Minibinder design against a Chloroflexota acyl-CoA thioesterase

The target is an acyl-CoA thioesterase, or possibly one domain of it, from an unclassified Chloroflexota bacterium. Its site consists of an exposed β-strand edge, a neighbouring helix and the loops around them.

Target sequence: MKLEALPRITASHLVKSIDLNHHGTLFAGRMAEWLVEAGFMTARQALNCTPDRLVCVRLHGMDFRKSVVGGETLVMEGRIAYVGRSSITVYVEAWPLRGENAVSTNGFVSFVHIMDERATPHGLEIEPPTEPEAKALWDLVVAERQRR

Starting binder, 66 residues: GVLFRIDVFFPYFESEDILQIDIAELRRQVEAEKAKVPPGSEEYDQLQSFFEAMVRFRERQAELLQ

The predicted pose of the binder on its target:
């Protein structure tokens, strides 16, 4: 199966006053929770599995680029970046809806498929991508995995 | 650019202990990043917020699988 056949997940959040630090910007922790949730939804959709079958094992390359202010609608997109035998990695991006829609935060969230608390093949087999954008994400994940 | 970057490795699963939380390692990673920025800065506060959220996330995840 080709990587681009896998679904992408979009989510939106209104940034409310309770989400802000004393500088009037979105707490990084709140952003991270939302991004992990977007990654989780994307991985579950791609694997068509129940939530108890996936555990988050890593957040990596998580770059906080621009602050987000209250009242913004924050949009997030998850897309599958890498599929191993028992693992799956989602590339996540978030941006506030403005004229530019510039990415405020992006990174990778990695999950492992489990059964009975053990890593278990998920059955999804993906050809290494050849399209430049998809290949770039795939290669970044491979490089990060080699650093363990 | 990038205001700050975080890379977090949750406890590596083994055949026996897939959800063992390594909060001490997460704390060490966050403290190393905080040491690179002025105390009291926005970046410093955001790293602390990130740490607290990730600890809560791992605790909830562990509860699901216990």

The binder's first strand pairs with the target's backbone from V57 to F64, while its second helix lies across target residues F27 to V36 and reaches V55. All structures and outcomes here are computed predictions that have not been checked by experiment. Every substitution is in the binder.

Trial 1. L64R is predicted to boost binding. L64, near the end of the second helix, has no steady contact, whereas arginine packs against target F40 and hydrogen-bonds to the backbone of target P51 and L54. Its reach and hydrogen-bond donors probably suit those carbonyls, outweighing the packing lost at binder S49 and L65. R64 is carried forward.

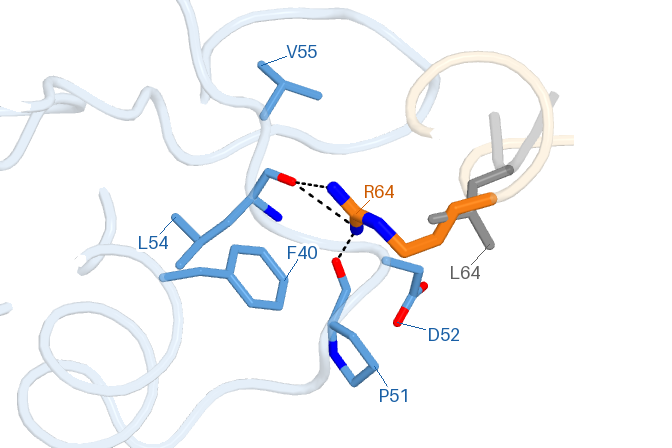
L64R beside target F40, P51 and L54, with the old side chain gray, the new one orange and target residues blue. The close-ups each come from a single predicted structure, whose polar contacts are dashed; the description keeps to bonds found in a majority of the models.

Trial 2. Y12F+S49N is expected to boost binding further. In the loop after the strand, F12 settles against target V55, where tyrosine had no lasting contact. In the second helix, N49 keeps serine's hydrogen bond to the backbone of target G29 and adds packing on target F27. Binder F50, A53 and M54 lose some packing. Either substitution could explain the gain, and both are kept.

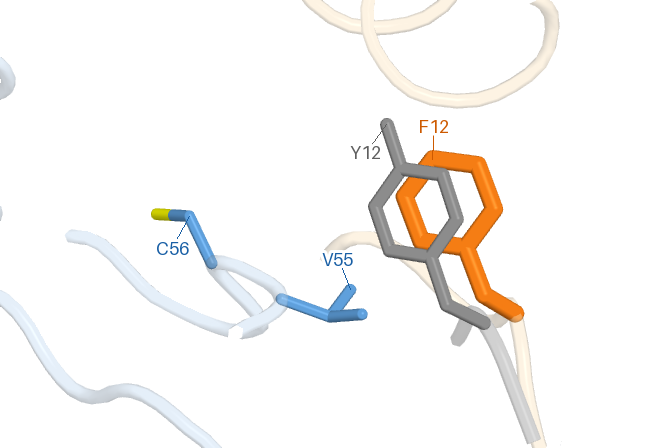
Y12F with target V55 and C56.

Trial 3. For I6M+F9R, the prediction is a boost in binding. Both lie in the strand. M6 retains the backbone bond to target M62, and R9 packs on target R58 and R148 as phenylalanine did, while bringing a like charge close to R58. These contacts do not explain the improvement. Both substitutions join the best design so far.

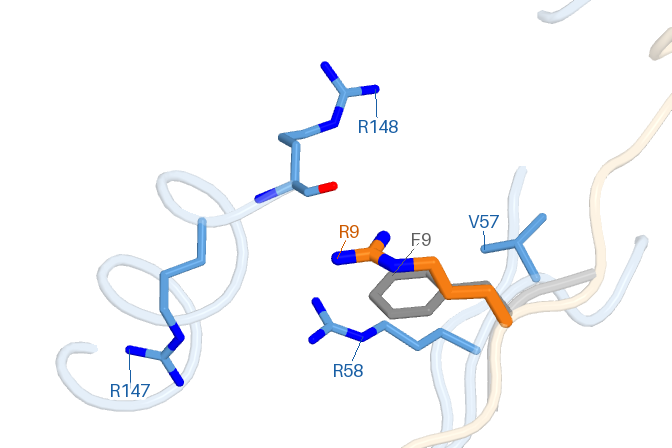
F9R near target R58, R147 and R148.

Trial 4. E14S leaves predicted binding about the same. Neither side chain at this loop position holds a contact with the target, though binder R64 loses its bond to target P51. The substitution is not adopted.

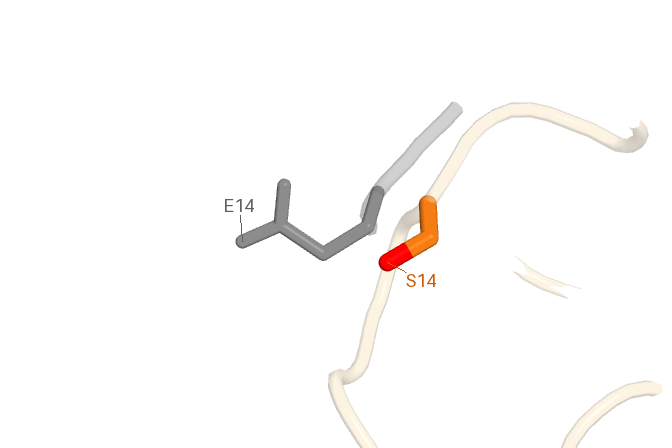
E14S, with no target residue near enough to be drawn.

Trial 5. F13D+N49S is predicted to diminish binding. Loop residue F13 rests against target E117, a contact that aspartate loses, perhaps through charge repulsion. S49 still bonds to target G29 but gives up the packing on target F27 and the backbone bond to target A28. New contacts from binder M54 and R56 apparently do not compensate, and the pair is dropped.

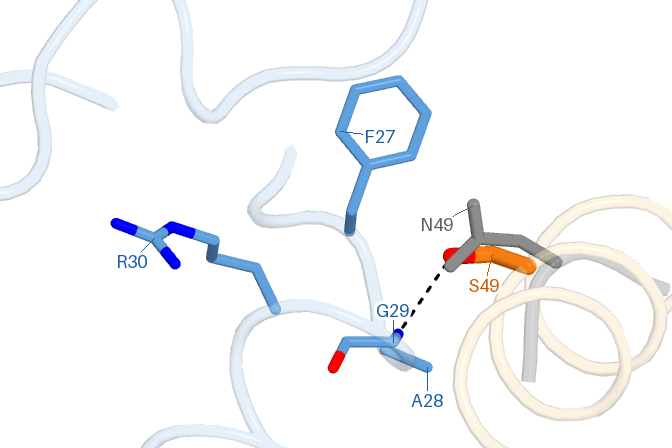
N49S beside target F27, A28 and G29.

Trial 6. With M6I+F12M+N49S+R64L, predicted binding is greatly diminished. I6 keeps the strand pairing, and M12 trades target V55 and I114 for V57 and V112. S49 again loses target F27 and A28, while L64 cannot hydrogen-bond to target P51 and L54 as arginine does. Undoing several earlier substitutions at once plausibly explains the size of the fall. None is kept.

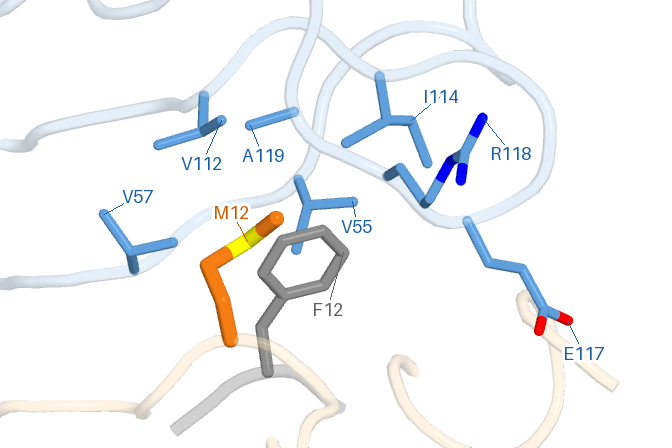
F12M among target V55, V57, V112 and I114.

Trial 7. F12L+R60M makes little difference to predicted binding. Leucine stays on the hydrophobic patch, touching target V55 and V112 in place of V55 and I114. In the second helix, M60 forfeits arginine's salt bridge to target E33. Unless the effects cancel, neither the ring nor this bridge seems essential. The best design so far stands.

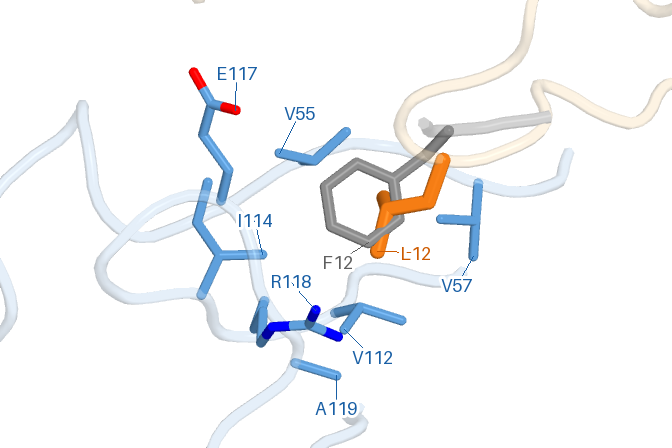
F12L with target V55, V112 and I114.

Trial 8. F4H+F12E+F50W+R64P is predicted to diminish binding sharply, and the binder shifts on the target. H4 loses the backbone pairing and packing with target F64. E12 leaves the hydrophobic patch for a salt bridge with target R58, while helix residue W50 lies on target M62 instead of A32 and F64. P64 loses arginine's hydrogen bonds and may distort the helix. No single cause can be separated, and all are discarded.

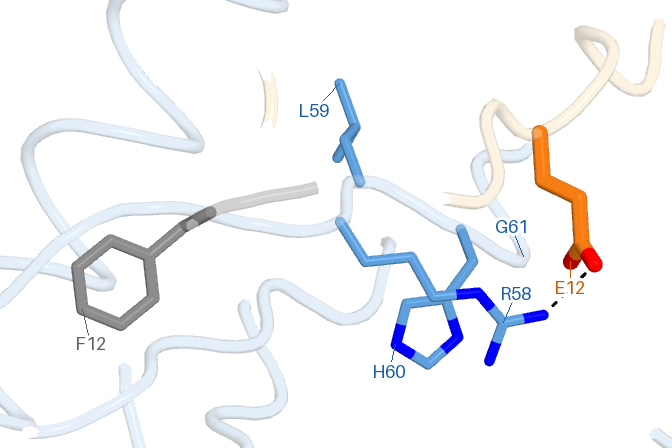
F12E near target R58, L59 and H60, with the old binder laid onto the new pose.

Trial 9. V8I+E42Q is expected to diminish binding. I8 preserves the strand's backbone bond to target L59 and adds packing there. At the start of the second helix, Q42 keeps the hydrogen bond to target S67 but loses the one to target T25, and binder N49 releases target A28. A carboxylate may suit these hydroxyls better than an amide, although I8 could also contribute. The pair is set aside.

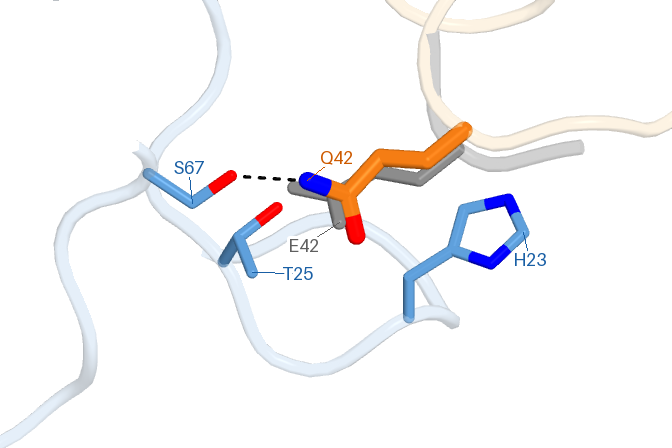
E42Q beside target H23, T25 and S67.

Trial 10. F12M alone leaves predicted binding essentially unchanged. Methionine holds target V55 but not I114, and binder N49 loses its bond to target A28. The patch seems to accept a flexible hydrophobic side chain, so M12 is unlikely to explain trial 6 by itself. F12 stays.

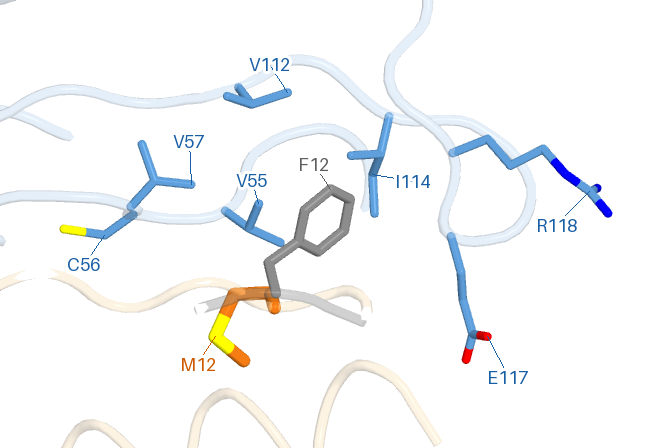
F12M with target V55, V57 and I114.

Trial 11. The prediction for R5D+L65M is diminished binding. Strand residue R5 forms a salt bridge with target D63, whereas aspartate only packs on target G61. Near the binder's end, M65 adds target I114 to leucine's contact with V55. The charge reversal is the likelier cause, though binder L3 and F10 also lose some packing. Neither substitution is retained.

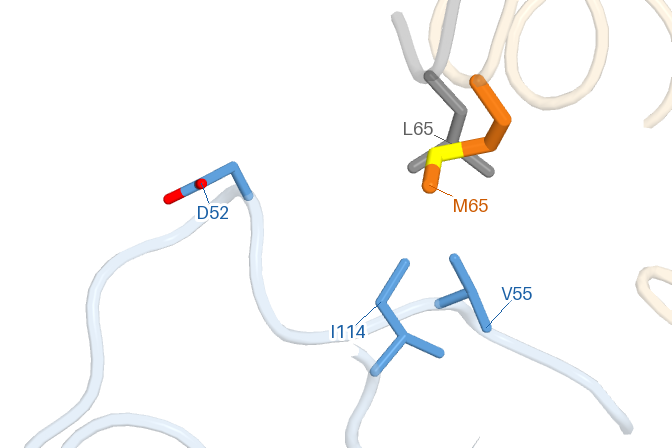
L65M near target D52, V55 and I114.

Trial 12. D45T+Q46F is predicted to diminish binding severely, and the binder has no reliable placement. In the best design so far, helix residue D45 hydrogen-bonds to target H22 and H23. Q46 bonds to target N21 and the backbone of L26 and A28, and packs on F27 and A28. Phenylalanine cannot supply those bonds and threonine lacks aspartate's charge, which probably disrupts this polar network. Both are dropped.

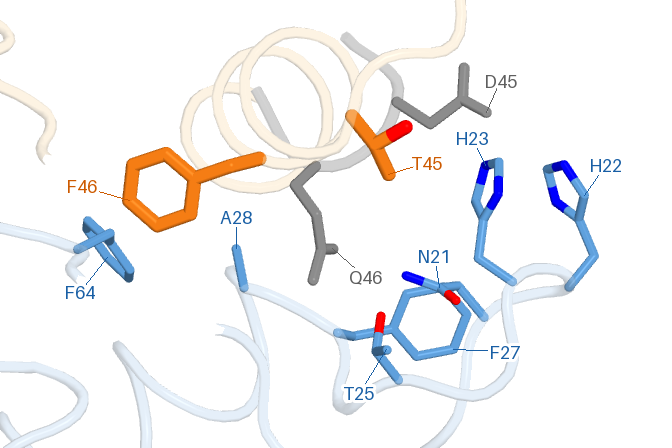
Q46F+D45T laid onto the earlier design's pose, beside target N21, H22, H23 and F27.

Trial 13. V8D+R9Q+Q46M+L65M also greatly diminishes predicted binding, leaving the binder's position uncertain. Aspartate is a poor strand former at position 8, which pairs with target L59, and methionine lacks the amide that Q46 uses for hydrogen bonding. Either could matter. R9Q removes a like charge beside target R58, and L65M alters a contact with target V55, but their effects cannot be separated. The variant is discarded.

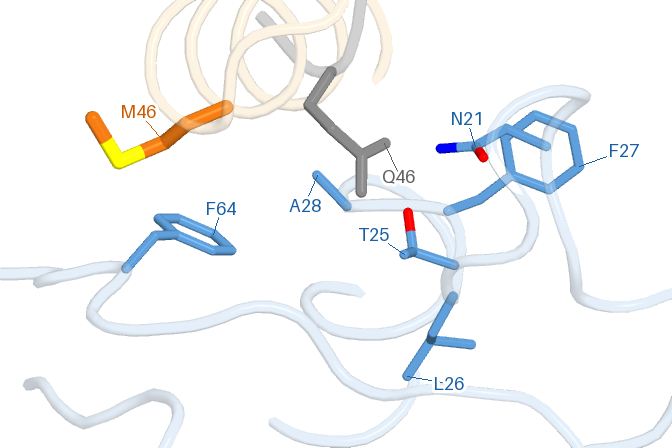
Q46M laid onto the earlier design's pose, near target N21, L26, F27 and A28.

Trial 14. Under F4A+Q61I, predicted binding is much diminished, and no dependable arrangement of the complex emerges. Alanine removes the ring that packs on target F64. In the second helix, isoleucine cannot reproduce Q61's hydrogen bond to the backbone of target C56. The pair may loosen both ends of the paired strand edge, and it is not kept.

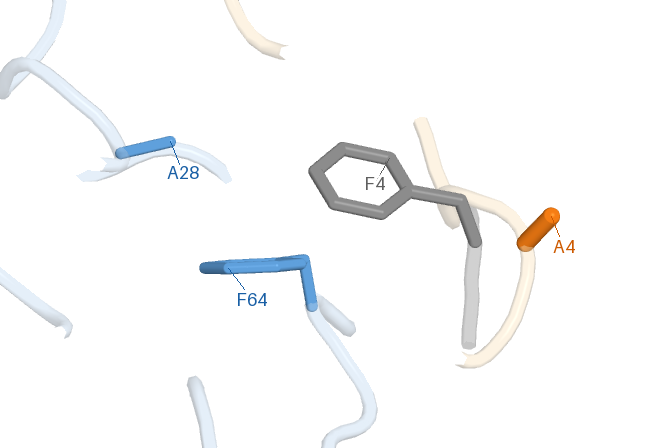
F4A with target A28 and F64.

Trial 15. N49S on its own is predicted to diminish binding. Serine retains the bond to target G29 but loses the packing on target F27 and the bond to target A28, presumably because it is too short. This supports a role for N49 in the gain of trial 2, and for its removal in trials 5 and 6. N49 stays.

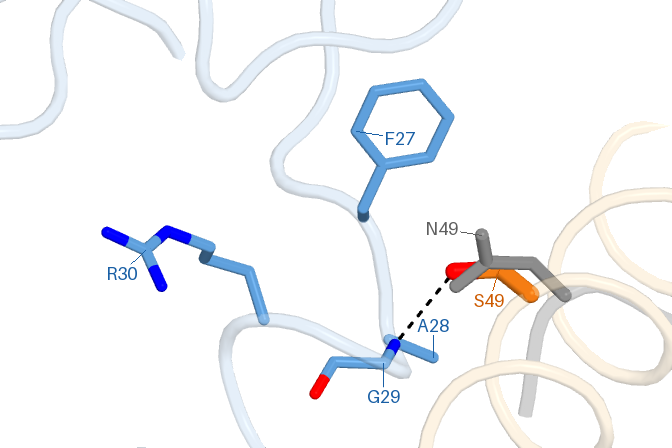
N49S against target F27, A28, G29 and R30.

Trial 16. F57I+R60N is expected to diminish binding. Helix residue F57 covers target V36 and C56, while the smaller isoleucine touches target E33 instead. N60 loses the salt bridge to E33, though binder R56 forms one. Since trial 7 tolerates losing the R60 bridge, the missing ring is the stronger suspect. Neither substitution is adopted.

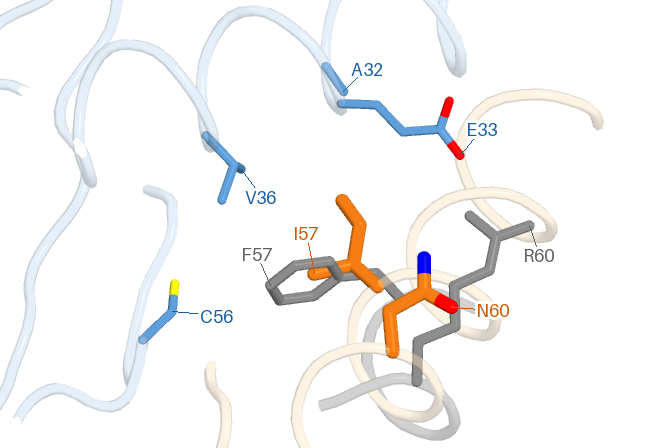
F57I+R60N near target A32, E33, V36 and C56.

Trial 17. With F4L+F13R, the model predicts diminished binding. L4 maintains both the backbone pairing and the packing with target F64, though with a smaller side chain. R13 only grazes target E117, where phenylalanine packs, and forms no salt bridge despite the opposite charges. Either lost ring could be responsible, so both phenylalanines remain.

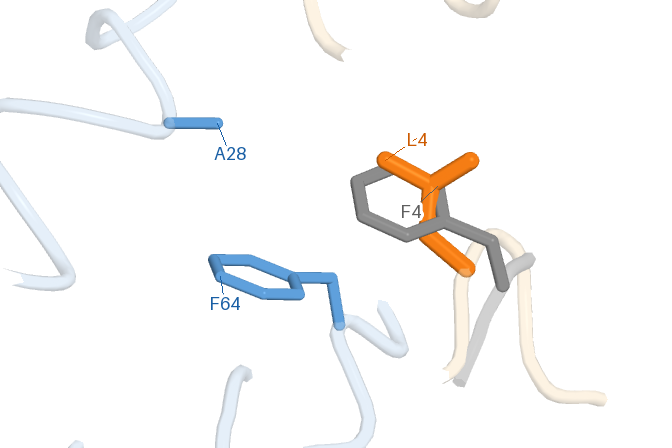
F4L beside target A28 and F64.

Trial 18. F10Y is predicted to diminish binding. At the end of the strand, both residues pack on target C56, V57 and L59 and bond to the V57 backbone. The contacts therefore give no explanation, although a hydroxyl may be costly in such nonpolar surroundings. F10 is retained.

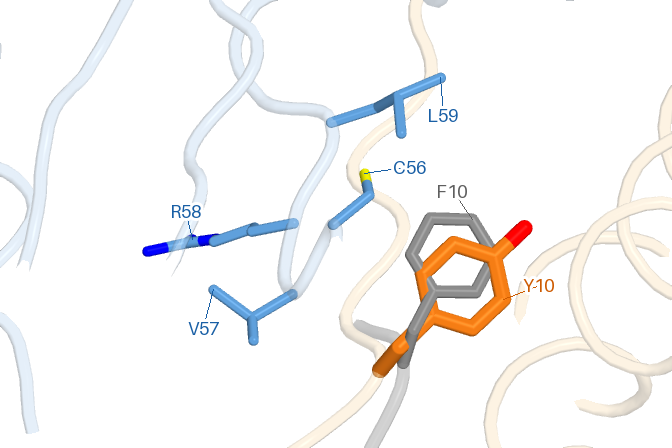
F10Y among target C56, V57, R58 and L59.

Trial 19. D7E+F12Y+L19I+E42D is predicted to boost binding. Strand residue E7 keeps the salt bridge to target R58 and no longer sits close to acidic target E144. Y12 extends its packing from target V55 and I114 to V57 and V112, while position 19 in the first helix remains without steady contact. D42 keeps the bonds to target T25 and S67 and adds N21. Nearby, binder Q46 switches from target N21 to T25, and binder G40 gains a backbone bond to target H23. The credit cannot be divided, and all four are carried forward.

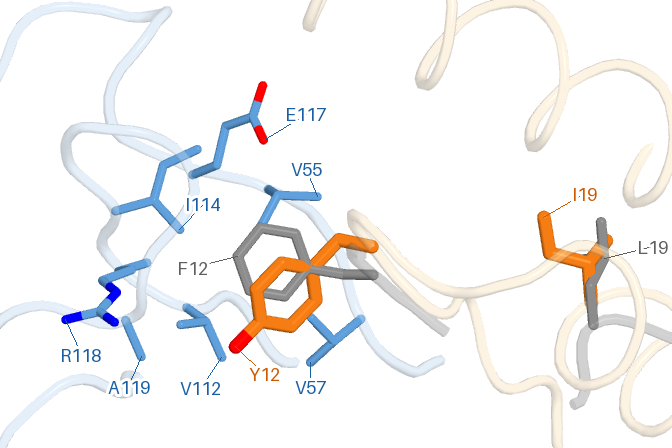
F12Y+L19I, with target V55, V57, V112 and I114.

The design from trial 19 is the best overall, with a confidently modelled interface and much stronger predicted binding than the start. Position 12 is tyrosine again, leaving I6M+D7E+F9R+L19I+E42D+S49N+L64R as the net change.

Final binder: GVLFRMEVRFPYFESEDIIQIDIAELRRQVEAEKAKVPPGSDEYDQLQNFFEAMVRFRERQAERLQ

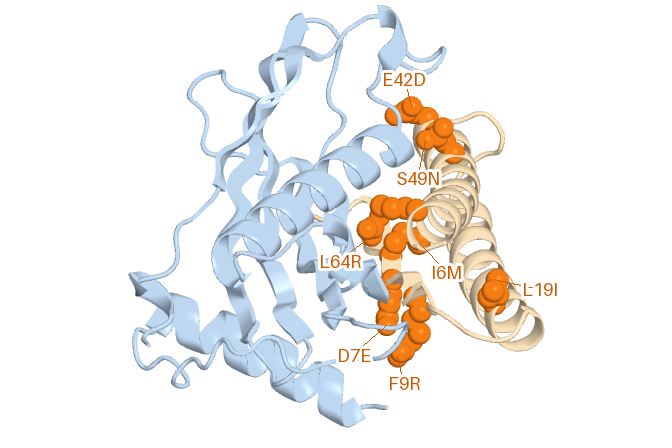
The final complex, with the target pale blue, the binder pale orange and side chains that differ from the start as orange spheres.

For this target, the predictions favor a binder strand paired with the V57 to F64 edge. It carries phenylalanines at positions 4 and 10, a positive charge at 5 for target D63 and a negative one at 7 for target R58. In the following loop, F13 is favored, and position 12 accepts several large, mostly nonpolar side chains against target V55.

Along the second helix, the predictions favor acids at binder positions 42 and 45 for the target's H23 and T25 loop, and amides at 46, 49 and 61 for its backbone. Binder F50 and F57 cover nonpolar surface, and R64 reaches the backbone of target P51 and L54. Binder positions 14 and 60 appear more tolerant.

Single substitutions give the clearest support for R64, N49 and F10, arguing against leucine, serine and tyrosine there, respectively. Combined substitutions suggest, less firmly, avoiding acids at binder positions 5, 8, 12 and 13, smaller side chains at 4 and 57, nonpolar ones at 46 and 61, and proline at 64.